# A minibinder against a redoxin family protein

A tryptophan lying just ahead of a Cys-Gly-Pro-Cys motif was the landmark of this site on the target, a redoxin family protein from Pseudomonadota. All structures and outcomes here reflected a computer's view of the interface, and none was measured.

Target sequence: MKYLNLAAITLAATFAAHTASADELAGWKDNTPQSLQSLKAPVRIVNLWATWCGPCRKEMPAMSKWYKAQKKGSVDMVGIALDTSDNIGNFLKQTPVSYPIWRYTGANSRNFMKSYGNNIGVLPFTVVEAPKCGYRQTITGEANEKSLTEAVKLAHSKCR

Starting binder sequence: QEEEEFVAAFQRIFEAYLEGGIDAFVEAFFAEEDRFLEQGNINLVKRLYRRYNRELHRLLAAEQ

Predicted structure:
Amino acid sequence: MKYLNLAAITLAATFAAHTASADELAGWKDNTPQSLQSLKAPVRIVNLWATWCGPCRKEMPAMSKWYKAQKKGSVDMVGIALDTSDNIGNFLKQTPVSYPIWRYTGANSRNFMKSYGNNIGVLPFTVVEAPKCGYRQTITGEANEKSLTEAVKLAHSKCR
Amino acid sequence: QEEEEFVAAFQRIFEAYLEGGIDAFVEAFFAEEDRFLEQGNINLVKRLYRRYNRELHRLLAAEQ
Repeated sequence: MKYLNLAAITLAATFAAHTASADELAGWKDNTPQSLQSLKAPVRIVNLWATWCGPCRKEMPAMSKWYKAQKKGSVDMVGIALDTSDNIGNFLKQTPVSYPIWRYTGANSRNFMKSYGNNIGVLPFTVVEAPKCGYRQTITGEANEKSLTEAVKLAHSKCR
Repeated sequence: QEEEEFVAAFQRIFEAYLEGGIDAFVEAFFAEEDRFLEQGNINLVKRLYRRYNRELHRLLAAEQ
């Protein structure tokens, strides 16, 4: 075993900086462990939300419609709920969305939120990243078609 | 009893806001959250966060 590739270890170290939050994610329904690294598009969107959050519920139909209109492979999106599987399921029966829904399964939501740059813990909170290029932008509070389009366009431009 | 503890906690958070604005509001919330976590009172933690998020949105909107 001559060598763990330093690039892989560096990605694992970047990964270790990410894993404070990524290892505590699961599919909302089946509880299958999830990782942001499964999101392969050059730009990804992470939306932090909860079913009890009024502004979260308000933005989700528009975000779903927006995501469905995106070119396949250009952007990945996930909604990570700070909520229980039962509450998520009850909400999604009434308000289905086109993007994957995961839930945070860890015990320290404050540190989880801070790891995304959400220092005050407000919901909703949206992170738009080009991870291969080290680019990250955040949207505090409600997002809409315009703010998502502009953030994704900028993220793509930073990764040229 | 839980109701009384919740009401008292949020009164302290709002009084912090009146004294020091949004930053004090956030710090007071974190302090109350920590107190309920130390008690093992997970239901109060969840209830506190729901109310905090609602009120934070109102306060942020009012300061714009």

The starting binder met the target with its second and third helices. On helix 2, Glu33 and Asp34 formed salt bridges with target Arg110, while Val26 and Phe30 rested against target Ile120. Helix 3 ran past the tryptophan, target Trp52, and along the target loop from Ile120 to Leu123, hydrogen bonding to the loop's backbone. Each step mutated the working design, meaning the best one so far, and was judged against it.

## Step 1: Glu33Asp and Leu56Lys

Glu33Asp and Leu56Lys were evaluated together, and this binder was predicted to bind far more weakly than the start. It could not be placed reliably on the target. Aspartate shortened the side chain reaching for target Arg110, and lysine put a charge where leucine had covered target Ile120 and Val122. Either could have been responsible, and both were dropped.

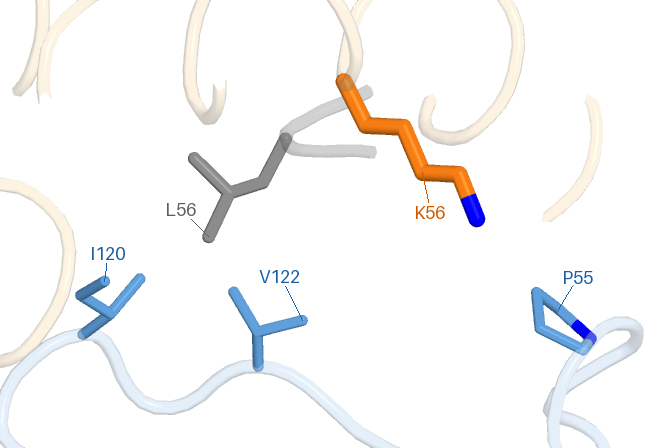
Leu56Lys beside target Pro55, Ile120 and Val122, with the old side chain gray, the new one orange and target residues blue. Here and below, any dashes link polar atoms that lie close in one sampled model; the text goes by what most predictions agree on, which may be fewer bonds.

## Step 2: Phe30Ile and Glu33Ile

With Phe30Ile and Glu33Ile installed, the binder proved far inferior in prediction, and no dependable pose emerged. Helix 2 had given up both the ring lying against target Arg110 and Ile120 and a carboxylate paired with that arginine, a charge that isoleucine could not supply. The start remained the working design.

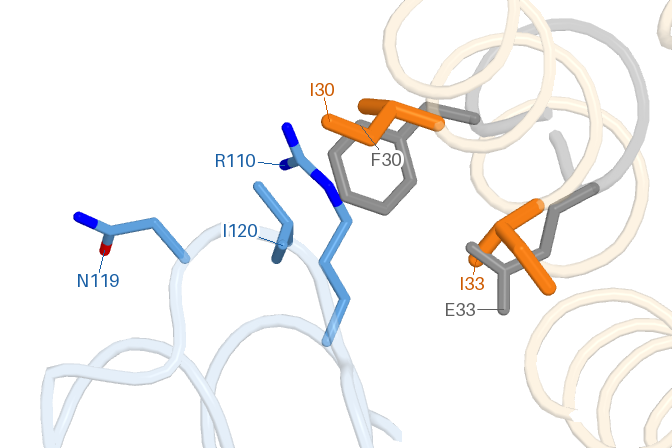
Phe30Ile and Glu33Ile with target Arg110, Asn119 and Ile120.

## Step 3: Phe30Trp, Arg50Gln and His57Leu

Phe30Trp, Arg50Gln and His57Leu gave a better predicted binder, which became the working design. Binder Trp30 lay against target Arg110, and binder Gln50 stayed in touch with target Trp52. Leucine at 57 retained target Val122 but lacked the histidine's contact with target Pro55 and its hydrogen bond to the backbone of target Leu123. A broader ring beside the arginine, or a nonpolar partner for the valine, may have outweighed those losses, but the contributions could not be separated.

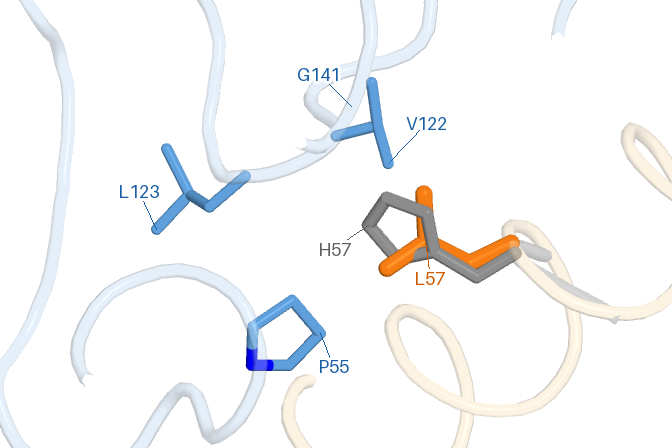
His57Leu with target Pro55, Val122, Leu123 and Gly141, the old binder laid onto the new pose.

## Step 4: Glu33Ser and Tyr52Arg

Once Glu33Ser and Tyr52Arg were in the sequence, computed affinity was far lower, and the pair was discarded. The binder's placement became uncertain. Serine could not replace the salt bridge to target Arg110, and arginine probably made a poor substitute for binder Tyr52, which had hydrogen bonded to the backbone of target Ile120.

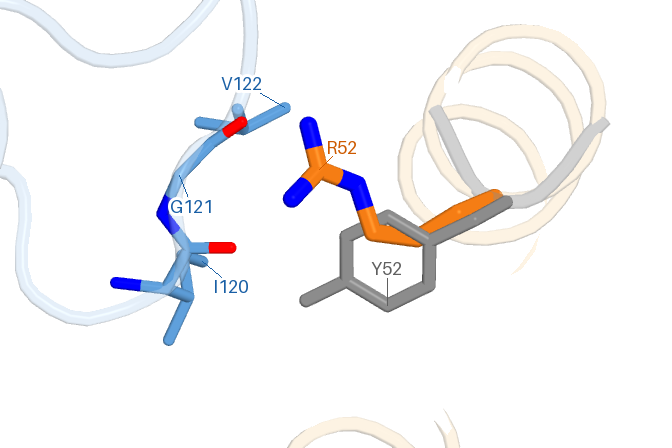
Tyr52Arg with target Ile120, Gly121 and Val122, the variant laid onto the earlier design's pose.

## Step 5: Val26Thr, Glu33His and Tyr52Glu

When it came to Val26Thr, Glu33His and Tyr52Glu, modelled binding got much worse, with no trustworthy pose to inspect. Threonine added polarity beside target Ile120, histidine removed an acid from beside target Arg110, and glutamate replaced the tyrosine bonded to the target loop. Any of these might have hurt, and none was kept.

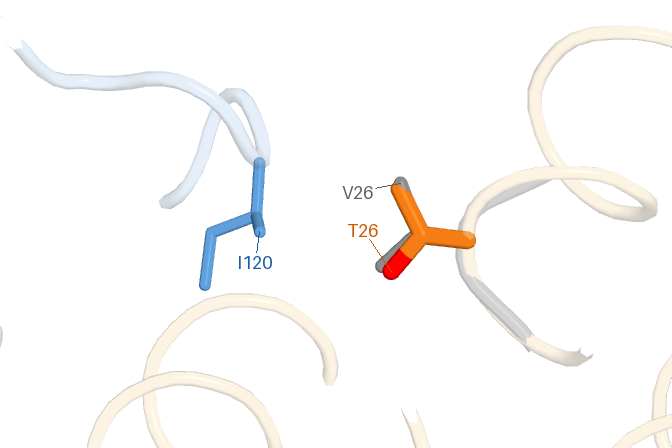
Val26Thr with target Ile120, the variant laid onto the earlier design's pose.

## Step 6: Gln1Asn and Leu48Val

Gln1Asn and Leu48Val were evaluated, and this binder was expected to bind about as strongly as the working design. Neither position, one at the binder's N terminus and one in helix 3, touched the target consistently before or after, which fitted the neutral result. The mutations were not carried forward.

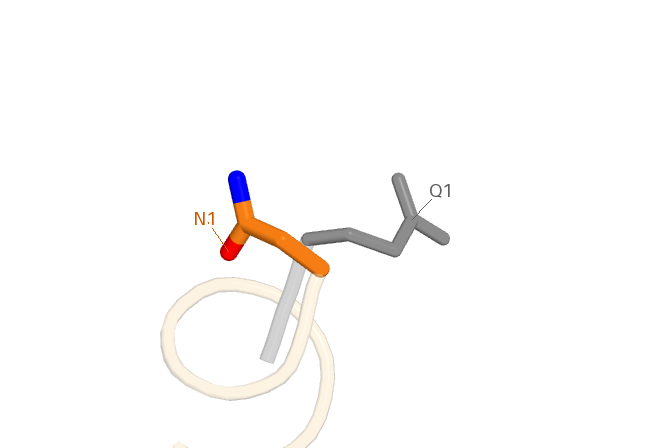
Gln1Asn, with no target residue near enough to draw.

## Step 7: Glu33Met and Leu57Glu

With Glu33Met and Leu57Glu installed, the model showed an inferior binder, which was set aside. The pose moved, and binder Met33 met target Trp52 instead of pairing with target Arg110. Binder Asp34 also lost its salt bridge. Glutamate at 57 made no stable contact where leucine had met target Val122, suggesting that a charge suited this nonpolar patch poorly.

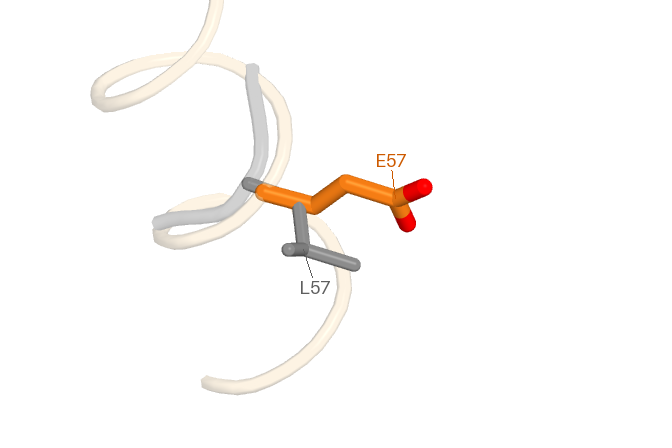
Leu57Glu, the old binder laid onto the new pose, with no target residue near enough to draw.

## Step 8: Tyr49Phe and Leu57Trp

Tyr49Phe and Leu57Trp made a worse predicted binder and were not retained. Without its hydroxyl, the ring at 49 lost the hydrogen bond to the backbone of target Gly121, though it touched target Trp52, Leu82, Met113 and Leu123. Binder Trp57 spread over target Val122, Leu123 and Gly141 and bonded to the Leu123 backbone. These gains did not explain the decline, although the loss of binder Glu33's salt bridge might have.

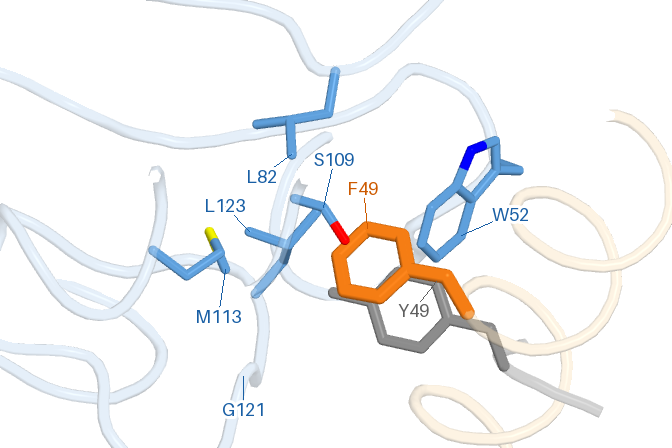
Tyr49Phe among target Trp52, Leu82, Ser109, Met113, Gly121 and Leu123.

## Step 9: Leu56Asn and Gln64Phe

Once Leu56Asn and Gln64Phe were present, predicted affinity fell steeply, and both were dropped. No convincing bound arrangement was found. Binder Gln64, at the chain's end, had made no lasting target contact, so the likelier cause was polar asparagine replacing the leucine over target Ile120 and Val122.

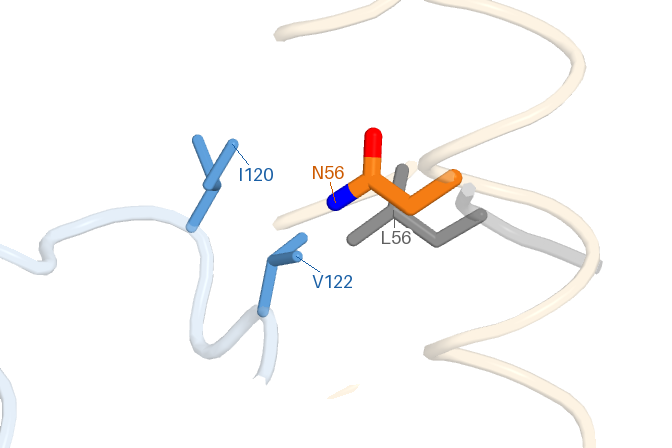
Leu56Asn with target Ile120 and Val122.

## Step 10: Asp23Glu and Leu56Phe

As for Asp23Glu and Leu56Phe, computed binding got far worse, leaving the working design unchanged. Binder position 23 stayed clear of the interface. Phenylalanine still met target Ile120 and Val122, but binder Glu33 parted from target Arg110. The larger ring may have disturbed how the helices sat on the target.

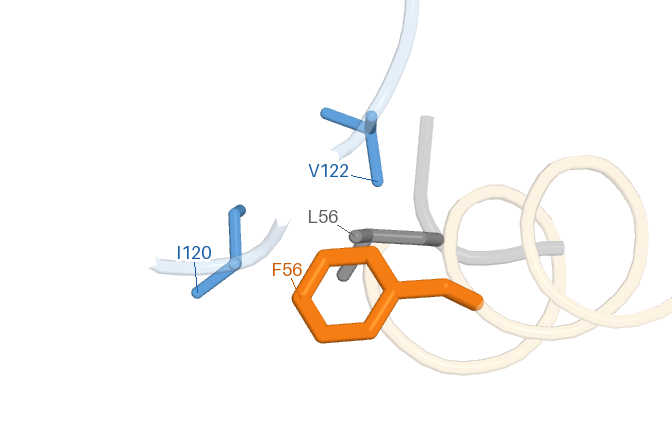
Leu56Phe with target Ile120 and Val122.

## Step 11: Asp23Glu, Asp34Ser and Ala61Val

Asp23Glu, Asp34Ser and Ala61Val were evaluated, and this binder was predicted to bind much more weakly than the working design. Binder positions 23 and 61 had no regular target partner. Serine at 34 lost the salt bridge to target Arg110, and binder Glu33 lost its own as well. Binder Glu27 paired with the arginine instead, apparently without compensating. None of the mutations was kept.

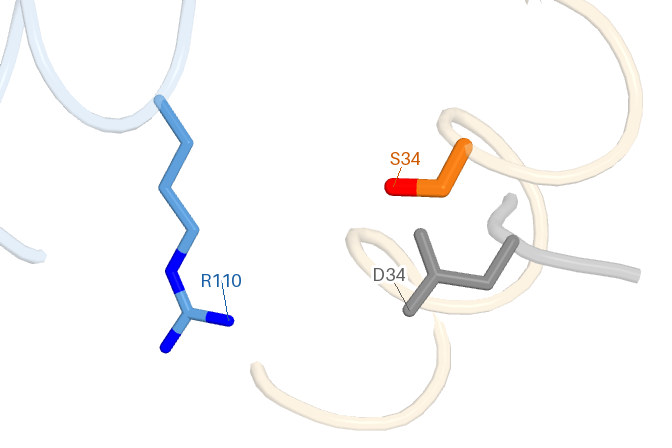
Asp34Ser with target Arg110.

## Step 12: Gln50Leu and Leu56Tyr

With Gln50Leu and Leu56Tyr installed, the binder was modelled as far inferior and was discarded. Leucine still met target Trp52, and tyrosine target Ile120 and Val122, but the binder shifted. Its Glu33 again ceded target Arg110 to its Glu27, and its Tyr49 lost the hydrogen bond to target Gly121. As in step 10, bulk at 56 was a plausible cause.

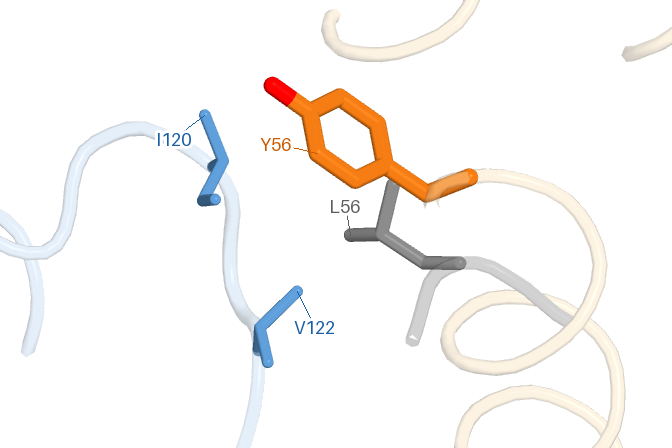
Leu56Tyr with target Ile120 and Val122.

## Step 13: Tyr49Lys and Leu56Ala

Tyr49Lys and Leu56Ala gave a better predicted binder, and both entered the working design. Lysine lay against target Trp52, an aromatic ring chemically suited to its long, positively charged chain, but did not keep the hydrogen bond to target Gly121. Alanine only grazed target Ile120 and Val122. Meanwhile binder Leu60 reached target Ile120, and binder Gln50 gained a hydrogen bond to the backbone of target Trp52. Removing bulk may have let helix 3 settle more favorably, although neither mutation was tested alone.

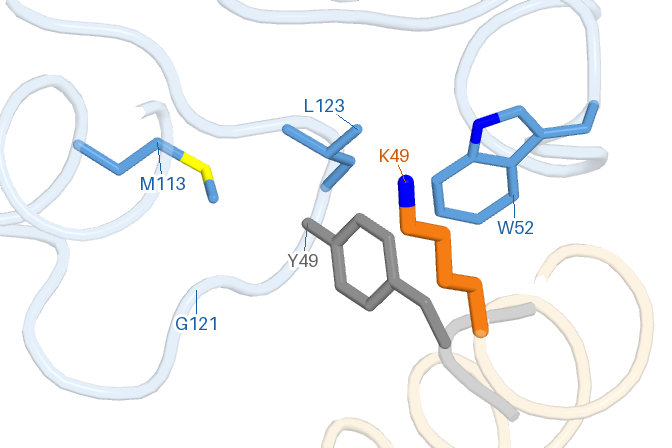
Tyr49Lys with target Trp52, Met113, Gly121 and Leu123.

## Step 14: Asp34Glu and Leu57Ile

Once Asp34Glu and Leu57Ile were in the sequence, expected affinity was lower, so neither stayed. Isoleucine held the contact with target Val122, but the longer acid at 34 no longer engaged target Arg110. Binder Glu33 also lost its bridge, and binder Trp30 lost the backbone hydrogen bond to target Arg110 and the contact with target Lys114 that it had in the working design. Charge alone seemed insufficient at 34.

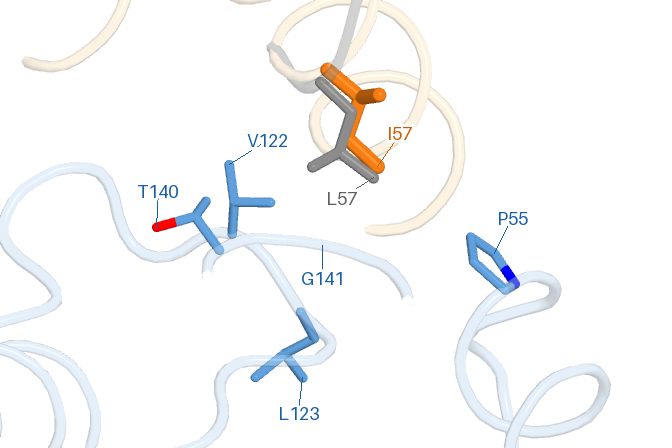
Leu57Ile with target Pro55, Val122, Leu123, Thr140 and Gly141.

## Step 15: Glu33Leu, Lys49Trp and Leu60Ala

When it came to Glu33Leu, Lys49Trp and Leu60Ala, predicted binding got far worse, and all were dropped. In a shifted pose, the new leucine and tryptophan both met target Trp52, while alanine scarcely reached target Ile120. Target Arg110 lost its bridges to binder positions 33 and 34, which the added nonpolar contact apparently could not offset.

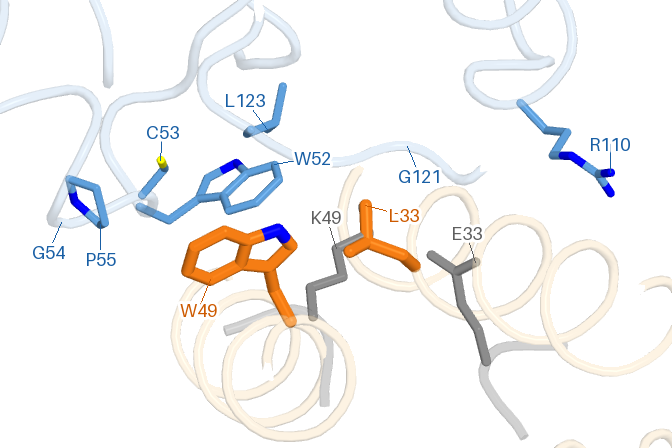
Lys49Trp and Glu33Leu with target Trp52, Cys53, Arg110, Leu123 and nearby residues.

## Step 16: Glu33Gln and Ala56His

Glu33Gln and Ala56His were evaluated, and this binder was computed to bind far more weakly than the working design. Glutamine, similar to glutamate in shape but uncharged, merely brushed target Ser109, and binder Asp34 also separated from target Arg110. Histidine restored fuller contact with target Ile120 and Val122. Lost charge, renewed bulk at 56 or both could have accounted for the result, and the pair was discarded.

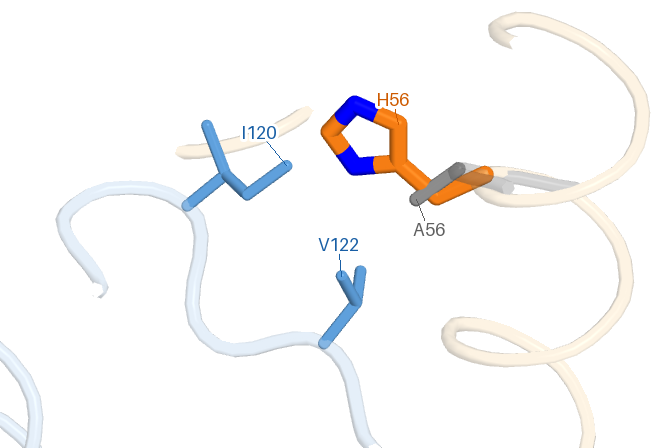
Ala56His with target Ile120 and Val122.

## Step 17: Asn53Tyr and Leu60Tyr

With Asn53Tyr and Leu60Tyr installed, the prediction was a greatly inferior binder, which was not kept. The ring at 53 touched target Trp52, Val122 and Leu123, and the ring at 60 met target Ile120 and Thr140. However, the asparagine's hydrogen bond to the backbone of target Leu123 disappeared. Covering a backbone polar group without giving it a partner may have been costly.

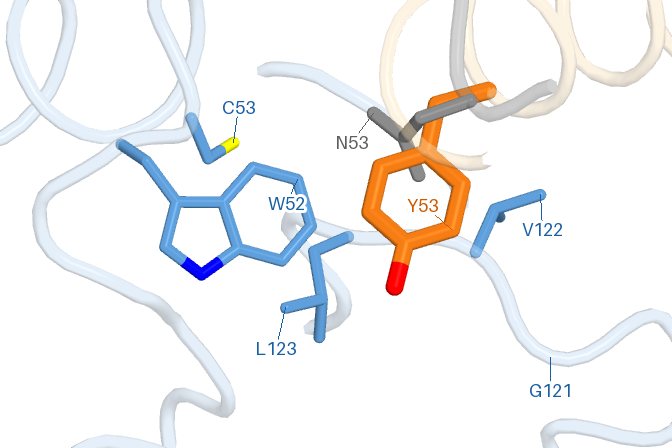
Asn53Tyr with target Trp52, Cys53, Gly121, Val122 and Leu123.

## Step 18: Asp34Gln, Gln50Leu and Asn53Val

Asp34Gln, Gln50Leu and Asn53Val made a far worse predicted binder, whose position on the target was unresolved. They removed an acid facing target Arg110 and the amides bonded to the backbones of target Trp52 and Leu123. These polar interactions had probably helped to orient the binder. The working design stood.

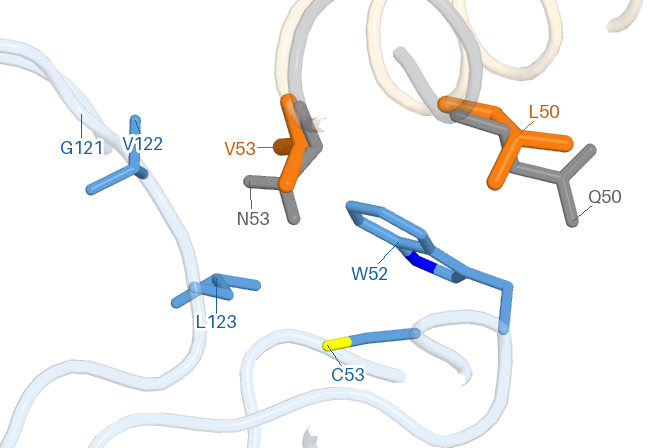
Asn53Val and Gln50Leu with target Trp52, Cys53, Gly121, Val122 and Leu123.

## Step 19: Val26Ala and Lys46Leu

Once Val26Ala and Lys46Leu were in the sequence, predicted affinity was higher, and both were adopted. Leucine settled against target Trp52, which the lysine had only skimmed. Alanine still touched target Ile120, and binder Trp30 now reached it too, perhaps using the vacated space. Better nonpolar packing at either place may have outweighed the loss of binder Gln50's hydrogen bond to the target backbone.

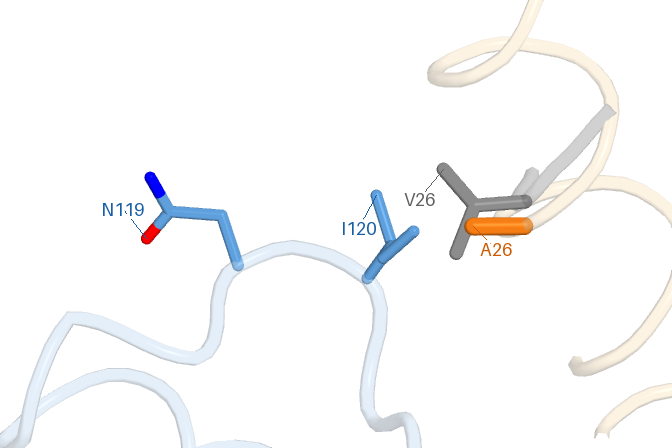
Val26Ala with target Asn119 and Ile120.

## The final design

The design from step 19 was the best overall, predicted to bind far better than the start and with a confidently modelled interface. It carried Val26Ala, Phe30Trp, Lys46Leu, Tyr49Lys, Arg50Gln, Leu56Ala and His57Leu.

Final binder sequence: QEEEEFVAAFQRIFEAYLEGGIDAFAEAFWAEEDRFLEQGNINLVLRLKQRYNREALRLLAAEQ

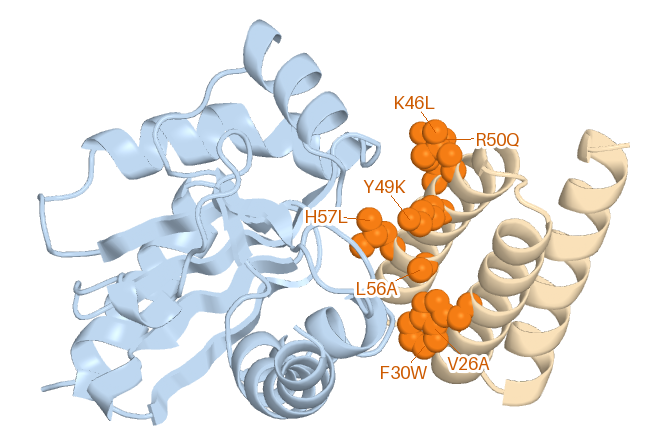
The whole final complex, with the target pale blue, the binder pale orange and side chains that differ from the start as orange spheres.

## What the target wanted

Because mutations always came in groups, the preferences at single positions remained inferences. At target Arg110, the predictions favored binder Glu33 and Asp34, with Trp30 alongside. Every step that replaced either acid fared worse, even when the charge was preserved.

Along the target loop from Ile120 to Leu123, they favored binder Tyr52 and Asn53 as hydrogen bond partners for the backbone, surrounded by nonpolar contacts from binder Ile22, Ala26, Trp30, Leu57 and Leu60. Binder position 56 did best as alanine and accommodated leucine, whereas every variant with an aromatic, polar or charged residue there fell far behind.

Around target Trp52, the favored binder residues were Leu46, Lys49 and Gln50, all nonaromatic side chains able to lie against the ring. Overall, the predictions favored modestly sized side chains on the contact face of helix 3, and argued against adding large rings or extra nonpolar contact at the expense of the salt bridges to target Arg110 or the hydrogen bond from binder Asn53.